Side-chain substitutions in a minibinder against an MmeI-like domain

A surface that mixes charged side chains, exposed backbone and small nonpolar patches poses a chemical problem: a binder must cover the nonpolar parts while compensating the polar groups for the water they lose. The target here, a bacterial MmeI-like N-terminal domain-containing protein, presented such a surface to a helical minibinder of 77 residues.

Target sequence: MSLSWNEIKDRALNFSREWENESSEDAEAKSFWDAFFNIFGVSRKRVASFERKVKKIDGKDGYIDLLWKGILLVEHKSLGKNLDRAYKQAKDYFPGLKDIDLPRYILVSDFARFRLYDLEEDTQHEFTIKELYKNIKLFGFIAGYQTASFKEQDPVNRDVPKAS

Starting binder: MPEEVRRRLESDDPAFQQLYAQAERRIEAAGNDEEGTLRVLRLLILGYSNFFPPAFLRRLYEYVKAAARAEVRRNRQ

Predicted starting complex, target first:
Amino acid sequence: MSLSWNEIKDRALNFSREWENESSEDAEAKSFWDAFFNIFGVSRKRVASFERKVKKIDGKDGYIDLLWKGILLVEHKSLGKNLDRAYKQAKDYFPGLKDIDLPRYILVSDFARFRLYDLEEDTQHEFTIKELYKNIKLFGFIAGYQTASFKEQDPVNRDVPKAS
Amino acid sequence: MPEEVRRRLESDDPAFQQLYAQAERRIEAAGNDEEGTLRVLRLLILGYSNFFPPAFLRRLYEYVKAAARAEVRRNRQ
């Protein structure tokens, strides 16, 4: 059951203060993403796996940085690297996933910037770690809230099963 | 079946073979759930956007959408 948006905002501000000056991305990536999920009151290890192995089209193994099956795929890069390339690499994993495991969201990050793609609405948003608190509602799917959309006008949404 | 889809299905293009097999399996599993099936098919096709031109993927989606709707109608009988 979800934290309030005020608490999530406070946690996002604390997260950004803690992580905005970290210089070692690869050695700390797992701690970073664990802390990121904790912003929304979610234990990362209960919902998502790091370094998920998949078979790529060329027959070689690829490793997804973080996968929440059916929900979210995260691909991260070293600070300042090209996020468009990260997005392309994230899509390269799709052929190796079961159809039920395909994510609605792709999040690419270099630990200072976040770019969230919503593949169903065909939207994307990019912001810095300092701006994360202004953008926390984009991650309502993590926190257990419905994403703001035209779907809020649909009277049949009551049949959606409760998440875990 | 559109001729372009048929030609690619008959080729040795592993990306298309895999895409089409995944789409076919989802259609066969559609049951009565048209909306959920179309949602998955859209995500599946988008995931191959690195491998195929957008115009082809759009034509493929229209074909698999029609096939999924036919499958759901058949399951209602």
């Amino acid at each position: 059951m979800s934290l309030s948006w005020n608490e999530i905002k406070d946690r996002a501000l604390n997260f950004s203060r803690e992580w905005e000056n970290e210089s070692s991305e690869d050695a700390e990536a797992k701690s970073f993403w664990d802390a990121f999920f904790n912003i929304f009151g979610v234990s990362r290890k209960r919902v998502a796996s790091f370094e998920r192995k998949v078979k790529k089209i060329d027959g070689k193994d690829g490793y997804i940085d973080l996968l929440w099956k059916g929900i979210l795929l995260v691909e991260h890069k070293s600070l300042g690297k090209n996020l468009d390339r990260a997005y392309k690499q994230a899509k390269d994993y799709f052929p190796g996933l079961k159809d039920i495991d395909l994510p609605r969201y792709i999040l690419v990050s270099d630990f200072a910037r976040f770019r969230l793609y919503d593949l169903e609405e065909d939207t994307q948003h990019e912001f810095t770690i300092k701006e994360l608190y202004k953008n926390i509602k984009l991650f309502g799917f993590i926190a257990g809230y419905q994403t703001a959309s035209f779907k809020e006008q649909d009277p049949v949404n009551r049949d959606v099963p409760k998440a875990s | 079946m559109p001729e372009e889809v048929r030609r690619r299905l008959e080729s040795d293009d592993p990306a298309f073979q895999q895409l089409y097999a995944q789409a076919e399996r989802r259609i066969e599993a559609a049951g009565n759930d048209e909306e959920g099936t179309l949602r998955v098919l859209r995500l599946l096709i988008l995931g191959y956007s690195n491998f195929f031109p957008p115009a082809f993927l759009r034509r493929l989606y229209e074909y698999v959408k029609a096939a999924a709707r036919a499958e759901v109608r058949r399951n209602r009988q």

All structures and outcomes described here were computed, and none was measured in an experiment. Substitutions were always made in the binder, and each variant was built on the best design so far and compared with it.

Variant 1. G47->Y replaced a helix 3 glycine that grazed target K91, F94 and P95, and F51->I replaced a loop residue resting on target I57. With both swapped in, the binder ended up far weaker in the prediction and was set aside. No reliable binding arrangement emerged. A tyrosine may not have fitted where glycine lay so close to the target, although losing the F51 ring could also have contributed.

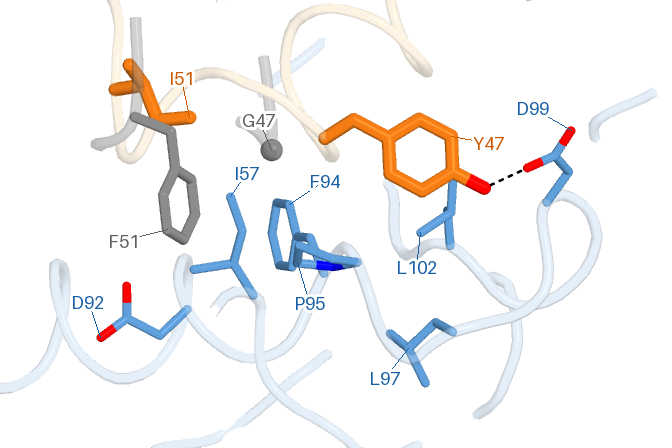
G47->Y and F51->I are shown near target I57, F94 and P95, with old side chains in gray, new ones in orange and target residues in blue. Dashes in these pictures mark polar contacts in a single prediction; the text follows the consensus of the predictions, so the two can differ.

Variant 2. Q22->I changed a helix 2 residue hydrogen-bonded to the backbone of target L97. N50->S shortened a loop residue that lay against target K88 and K91 and hydrogen-bonded to D92 and the K88 backbone. This variant was predicted to bind less strongly than the starting design, which was retained. The binder shifted, I22 made no lasting contact, and S50 kept only the bond to target D92. Reduced contact at both positions was a plausible cause, but their shares could not be separated.

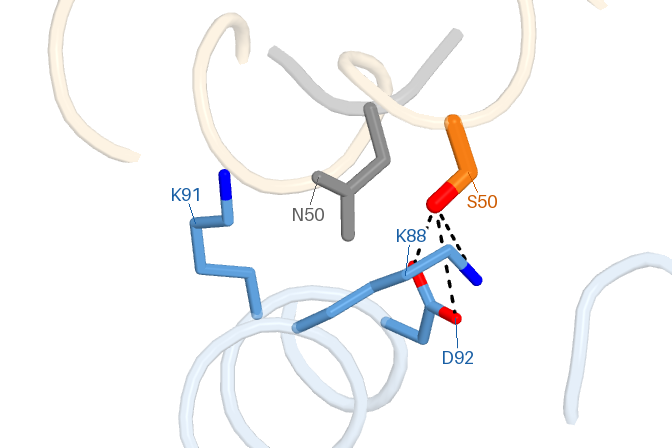
N50->S is shown beside target K88, K91 and D92.

Variant 3. V40->L enlarged a helix 3 residue lying against target D99, and R73->A removed a helix 4 charge that had no steady partner on the target. In this variant, predicted recognition of the target was better, and both substitutions were carried forward. L40 still lay against target D99 and A73 made no steady contact, so the contacts did not explain the gain.

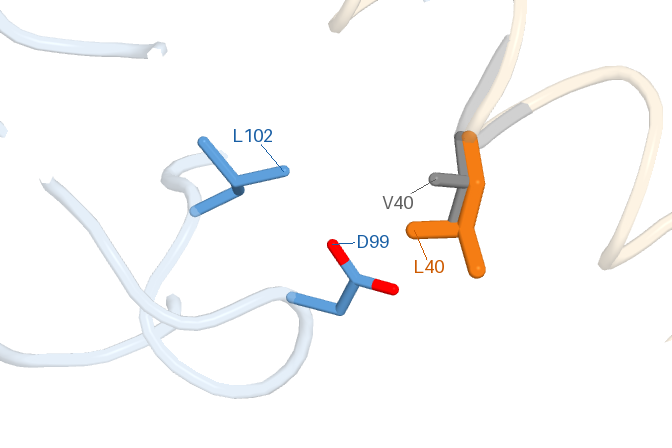
V40->L is shown near target D99 and L102, with the old binder superimposed on the new pose.

Variant 4. Consider E10->Q, at a helix 1 position without steady target contact, and E35->R, at a helix 3 position that brushed target F150. Relative to the best design so far, computed affinity was greatly lowered, and neither substitution was kept. Q10 made no lasting contact, while R35 only skimmed target F150, K151 and E152. The binder moved, its L43 leaving target F94 and its Y61 losing a hydrogen bond to target E152. Both substitutions made the binder more positive, which may have disturbed its seating.

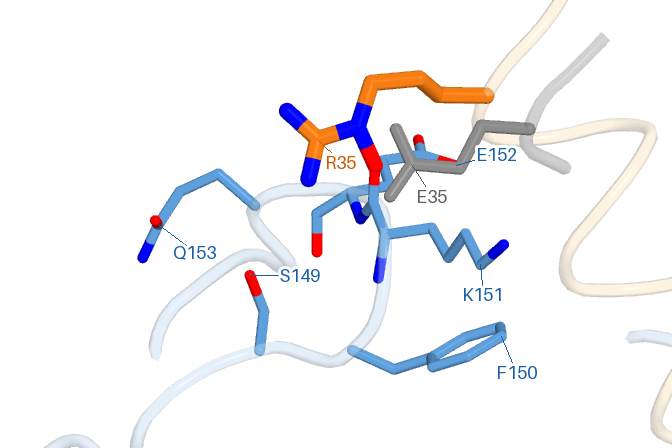
E35->R is shown alongside target residues S149 through Q153.

Variant 5. R42->Y in helix 3 and Y61->W in helix 4 altered two neighbors of target E152, the first packed against it and the second hydrogen-bonded to it. The modelled interaction with the target was weakened, and the pair was dropped. Y42 bonded to the backbone of target L119 and touched F150, Q153 and P155, while W61 also met target P155. These additions apparently failed to repay the lost E152 contacts and the separation of binder L43 from target F94.

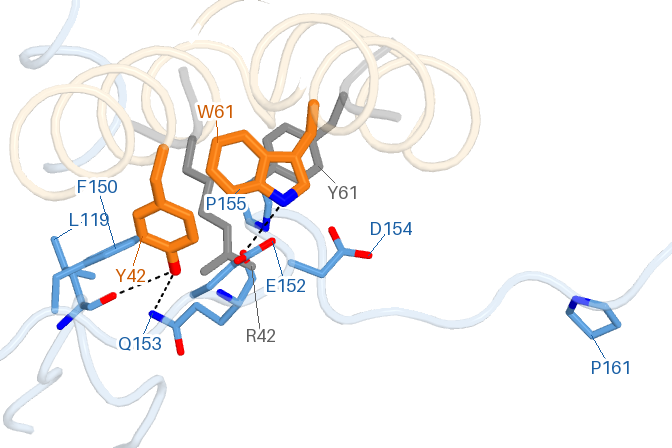
R42->Y and Y61->W are shown among target L119, F150, E152, Q153 and P155.

Variant 6. A15->G trimmed a helix 2 residue in light contact with target I57, and R42->N replaced the arginine lying against target E152. Swapping these in gave a weaker predicted binder, which was not retained. G15 still grazed target I57, but N42 found no steady partner, and binder L43 and Y61 lost their contacts with target F94 and E152, respectively. Shorter reach at position 42 may have mattered, as may the low helix propensity of both glycine and asparagine.

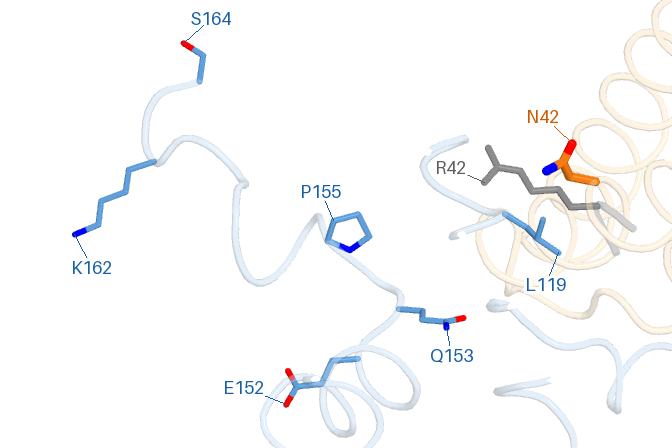
R42->N is shown near target L119, E152, Q153 and P155.

Variant 7. L44->R in helix 3 was paired with R58->Q in helix 4. Neither old residue held a steady target contact in the best design so far, although L44 had touched target L102 in the starting complex. It seemed from the prediction that this variant bound more strongly, and both substitutions were carried forward. In a shifted complex, R44 hydrogen-bonded to the backbones of target F94 and L97, formed a salt bridge with D99 and lay against L102. Q58 made no steady contact, and binder L43 and Y61 let go of target F94 and E152. Arginine offers a nonpolar stem and a charged tip that can donate several hydrogen bonds, so its fit to this mixed site was the likeliest explanation, though it was not tested alone.

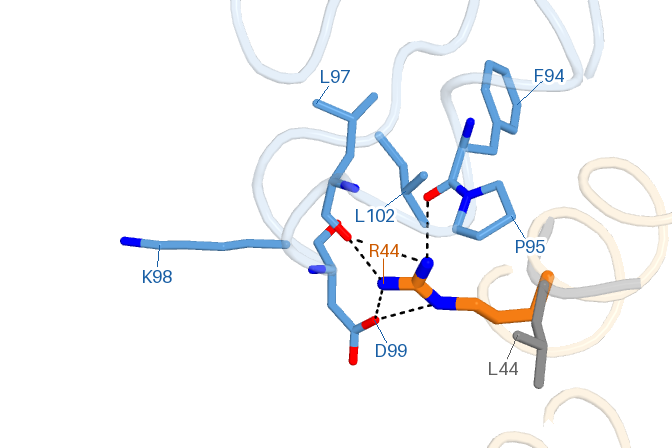
L44->R is shown with target F94, L97, D99 and L102.

Variant 8. R44->H replaced the arginine engaging target F94, L97, D99 and L102, while N50->M replaced the asparagine bonded to target K88 and D92. Predicted recognition of the target was far poorer, and the variant was discarded. The binder could not be placed with confidence. Histidine, shorter and mostly uncharged, probably could not reproduce the arginine network, but the effect of methionine remained unresolved.

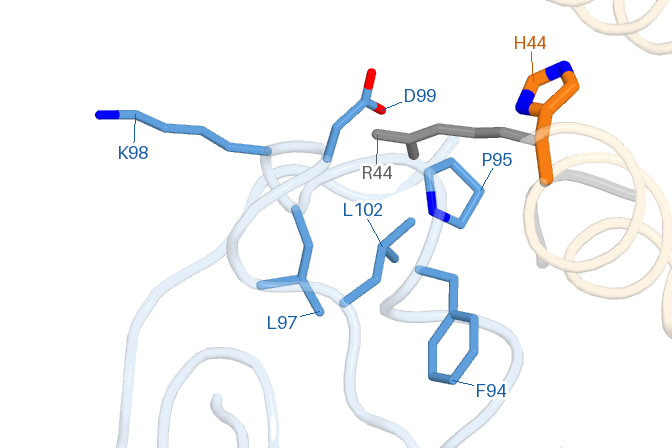
R44->H is shown near target F94, L97, D99 and L102, with the variant superimposed on the earlier design's pose.

Variant 9. Consider S49->W and N50->Q, in the binder loop where serine hydrogen-bonded to target K91 and asparagine to target K88 and D92. Expected affinity was sharply lowered relative to the best design so far, which stayed in place. No dependable model of the complex resulted. Both side chains had grown, suggesting that this loop had little room for bulk against the target helix.

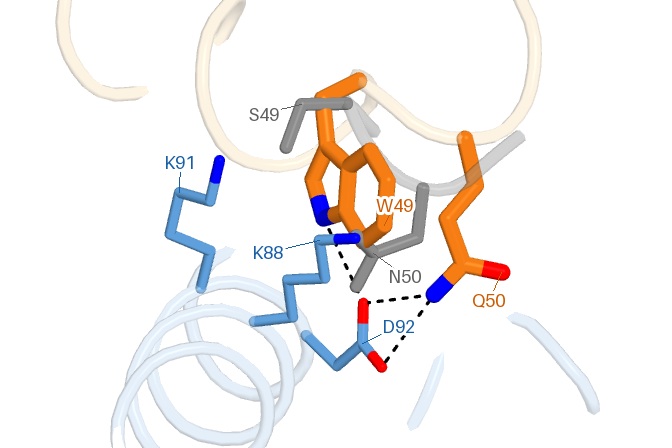
S49->W and N50->Q are shown beside target K88, K91 and D92.

Variant 10. L40->R and L43->K placed positive charges in helix 3, where L40 had touched target D99 and L43 had covered target L102 and L119. The computed interaction was greatly weakened, and both leucines stayed. R40 hardly reached target D99, while K43 touched target L102 and bonded to its backbone but left L119. As the binder shifted, its R26 gained packing against target D99, but its R39 lost a salt bridge to target E120 and its L46 left target K91. Putting a charge against a nonpolar patch was probably costly, and an arginine near an aspartate did not guarantee a salt bridge.

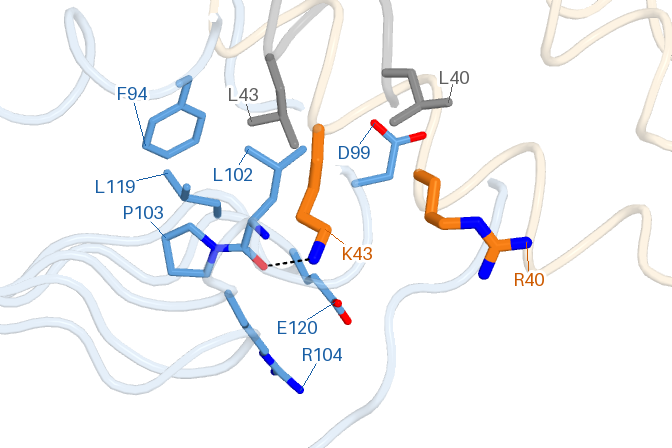
L40->R and L43->K are shown among target D99, L102, L119 and E120.

Variant 11. L46->F changed a helix 3 residue resting on target K91 and L119, and N50->V removed the amide bonded to target K88 and D92. With these swapped in, the binder was predicted to bind about as well as the best design so far, which was kept. F46 hydrogen-bonded through its backbone to target K91, and V50 only brushed target K88, K91 and D92. Elsewhere, binder Q18 and Q22 gained bonds to the backbone of target P95, and binder R26 settled against target D99. These gains may have offset the losses, and the N50 hydrogen bonds appeared dispensable in this setting.

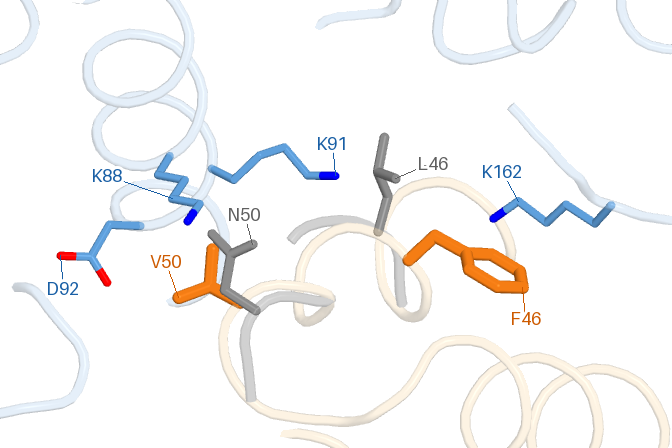
L46->F and N50->V are shown near target K88, K91 and D92, with the old binder superimposed on the new pose.

Variant 12. E35->G changed a helix 3 residue that now had no steady target contact, and R44->P removed the side chain engaging target F94, L97, D99 and L102. The variant seemed, in the computation, to bind far less strongly and was rejected. No trustworthy pose was found. Proline could supply none of the arginine's hydrogen bonds, and both it and glycine may have destabilized the helix.

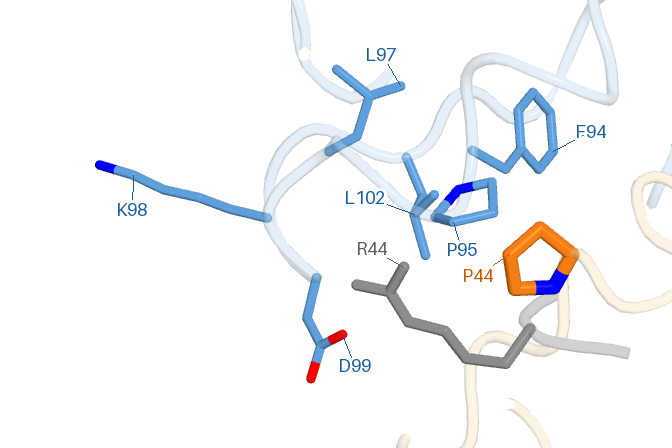
R44->P is shown near target F94, L97, D99 and L102, with the variant superimposed on the earlier design's pose.

Variant 13. E35->R reversed the charge of that same unpartnered glutamate, while F51->V shrank the loop residue covering target I57. Modelled recognition of the target was poorer, and neither substitution was adopted. R35 lay against target F150 and bonded to its backbone, whereas V51 scarcely reached target I57. Lost nonpolar packing may have outweighed the new bond, or the charge reversal may itself have been unfavorable.

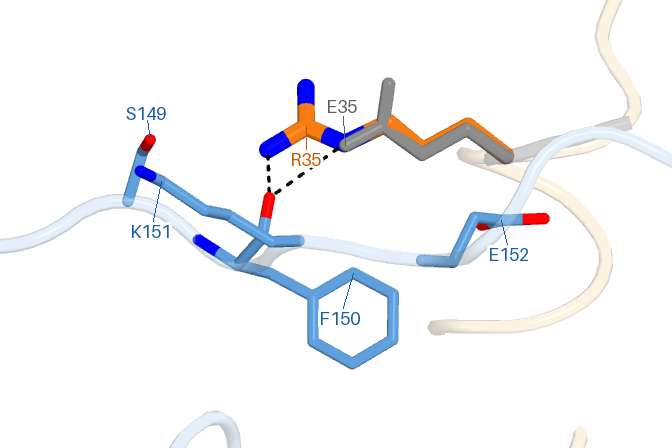
E35->R is shown beside target residues S149 through E152, with the old binder superimposed on the new pose.

Variant 14. Consider E35->W and L43->F, the first at a position without steady target contact and the second over target L102 and L119. Predicted affinity was lowered, so the best design so far was unchanged. W35 met target E120 and P155, and F43 touched target R104 and E120 as well as L102 and L119. The binder also shifted, suggesting that the larger rings gained their contacts at the expense of overall fit.

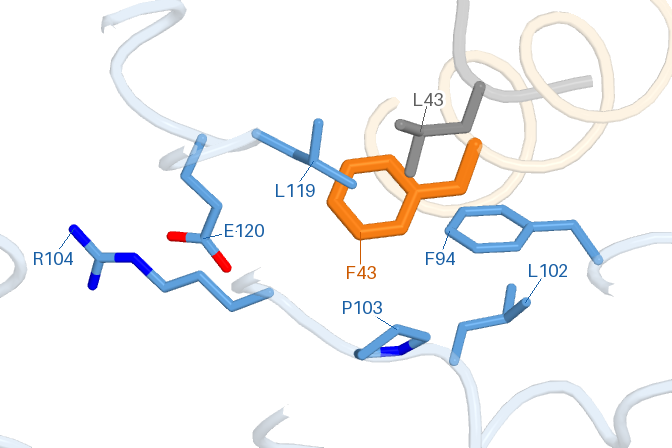
L43->F is shown among target L102, R104, L119 and E120.

Variant 15. L40->V and Q58->R restored two starting residues, replacing a leucine against target D99 and a glutamine with no steady target partner. The predicted interaction was strengthened, and both substitutions were kept. V40 still touched target D99, and R58 now rested on target P161. In the shifted complex, binder Q18 and Q22 bonded to the backbone of target P95, while binder R26 lost its salt bridge to target D99. The opposite substitutions had each belonged to an improved variant, so they may have been passengers there, or their effects may have depended on the surrounding sequence.

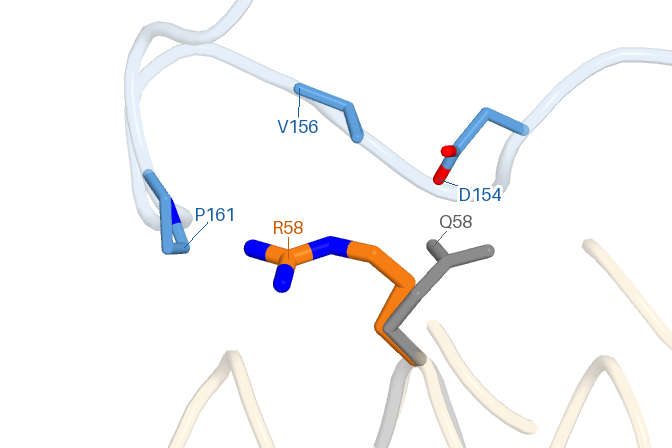
Q58->R is shown near target D154, V156 and P161, with the old binder superimposed on the new pose.

Variant 15 was the best design overall, with a confidently modelled interface and far stronger predicted binding than the starting design. It differed from that design only by L44->R and R73->A.

Final binder: MPEEVRRRLESDDPAFQQLYAQAERRIEAAGNDEEGTLRVLRLRILGYSNFFPPAFLRRLYEYVKAAARAEVARNRQ

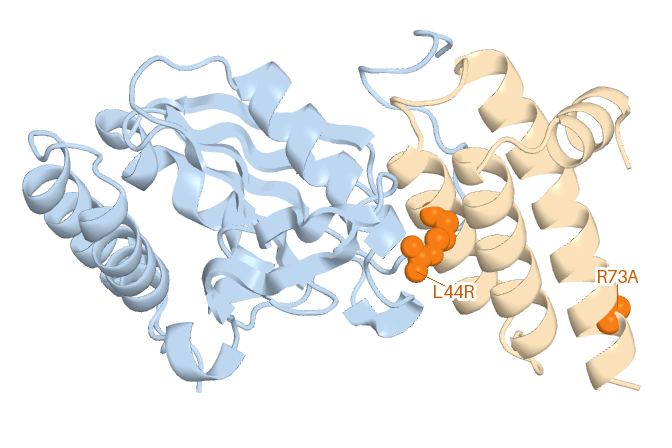
The whole final complex is shown with the target in pale blue, the binder in pale orange and the side chains from L44->R and R73->A as orange spheres.

The predictions favored an interface centered on binder helix 3. Arginine at position 44 matched the backbone of target F94 and L97 and the charge of D99, while leucine at 43 covered target L102 and L119. Around them, binder R39 paired with target E120, binder R42 reached the backbone of target L119, and the aliphatic V40 and L46 of the binder added packing. At the edges, binder Q18 and Q22 bonded to the backbone of target P95, and the aromatic binder residues Y48 and F51 covered target I57. Compact residues at binder positions 49 and 50 suited the target helix bearing K88, K91 and D92. On binder helix 4, R58 and Y61 met target P161 and P155, while K65 and R69 paired with target E152.

Because substitutions came in pairs, the warnings for single positions remained inferences. The predictions disfavored variants that replaced binder R44, R42 or E35, put a charge or a ring at 43, added bulk at 47, 49 or 50, or removed the ring at 51. They favored side chains matched to the local space and chemistry over those that merely touched more of the target.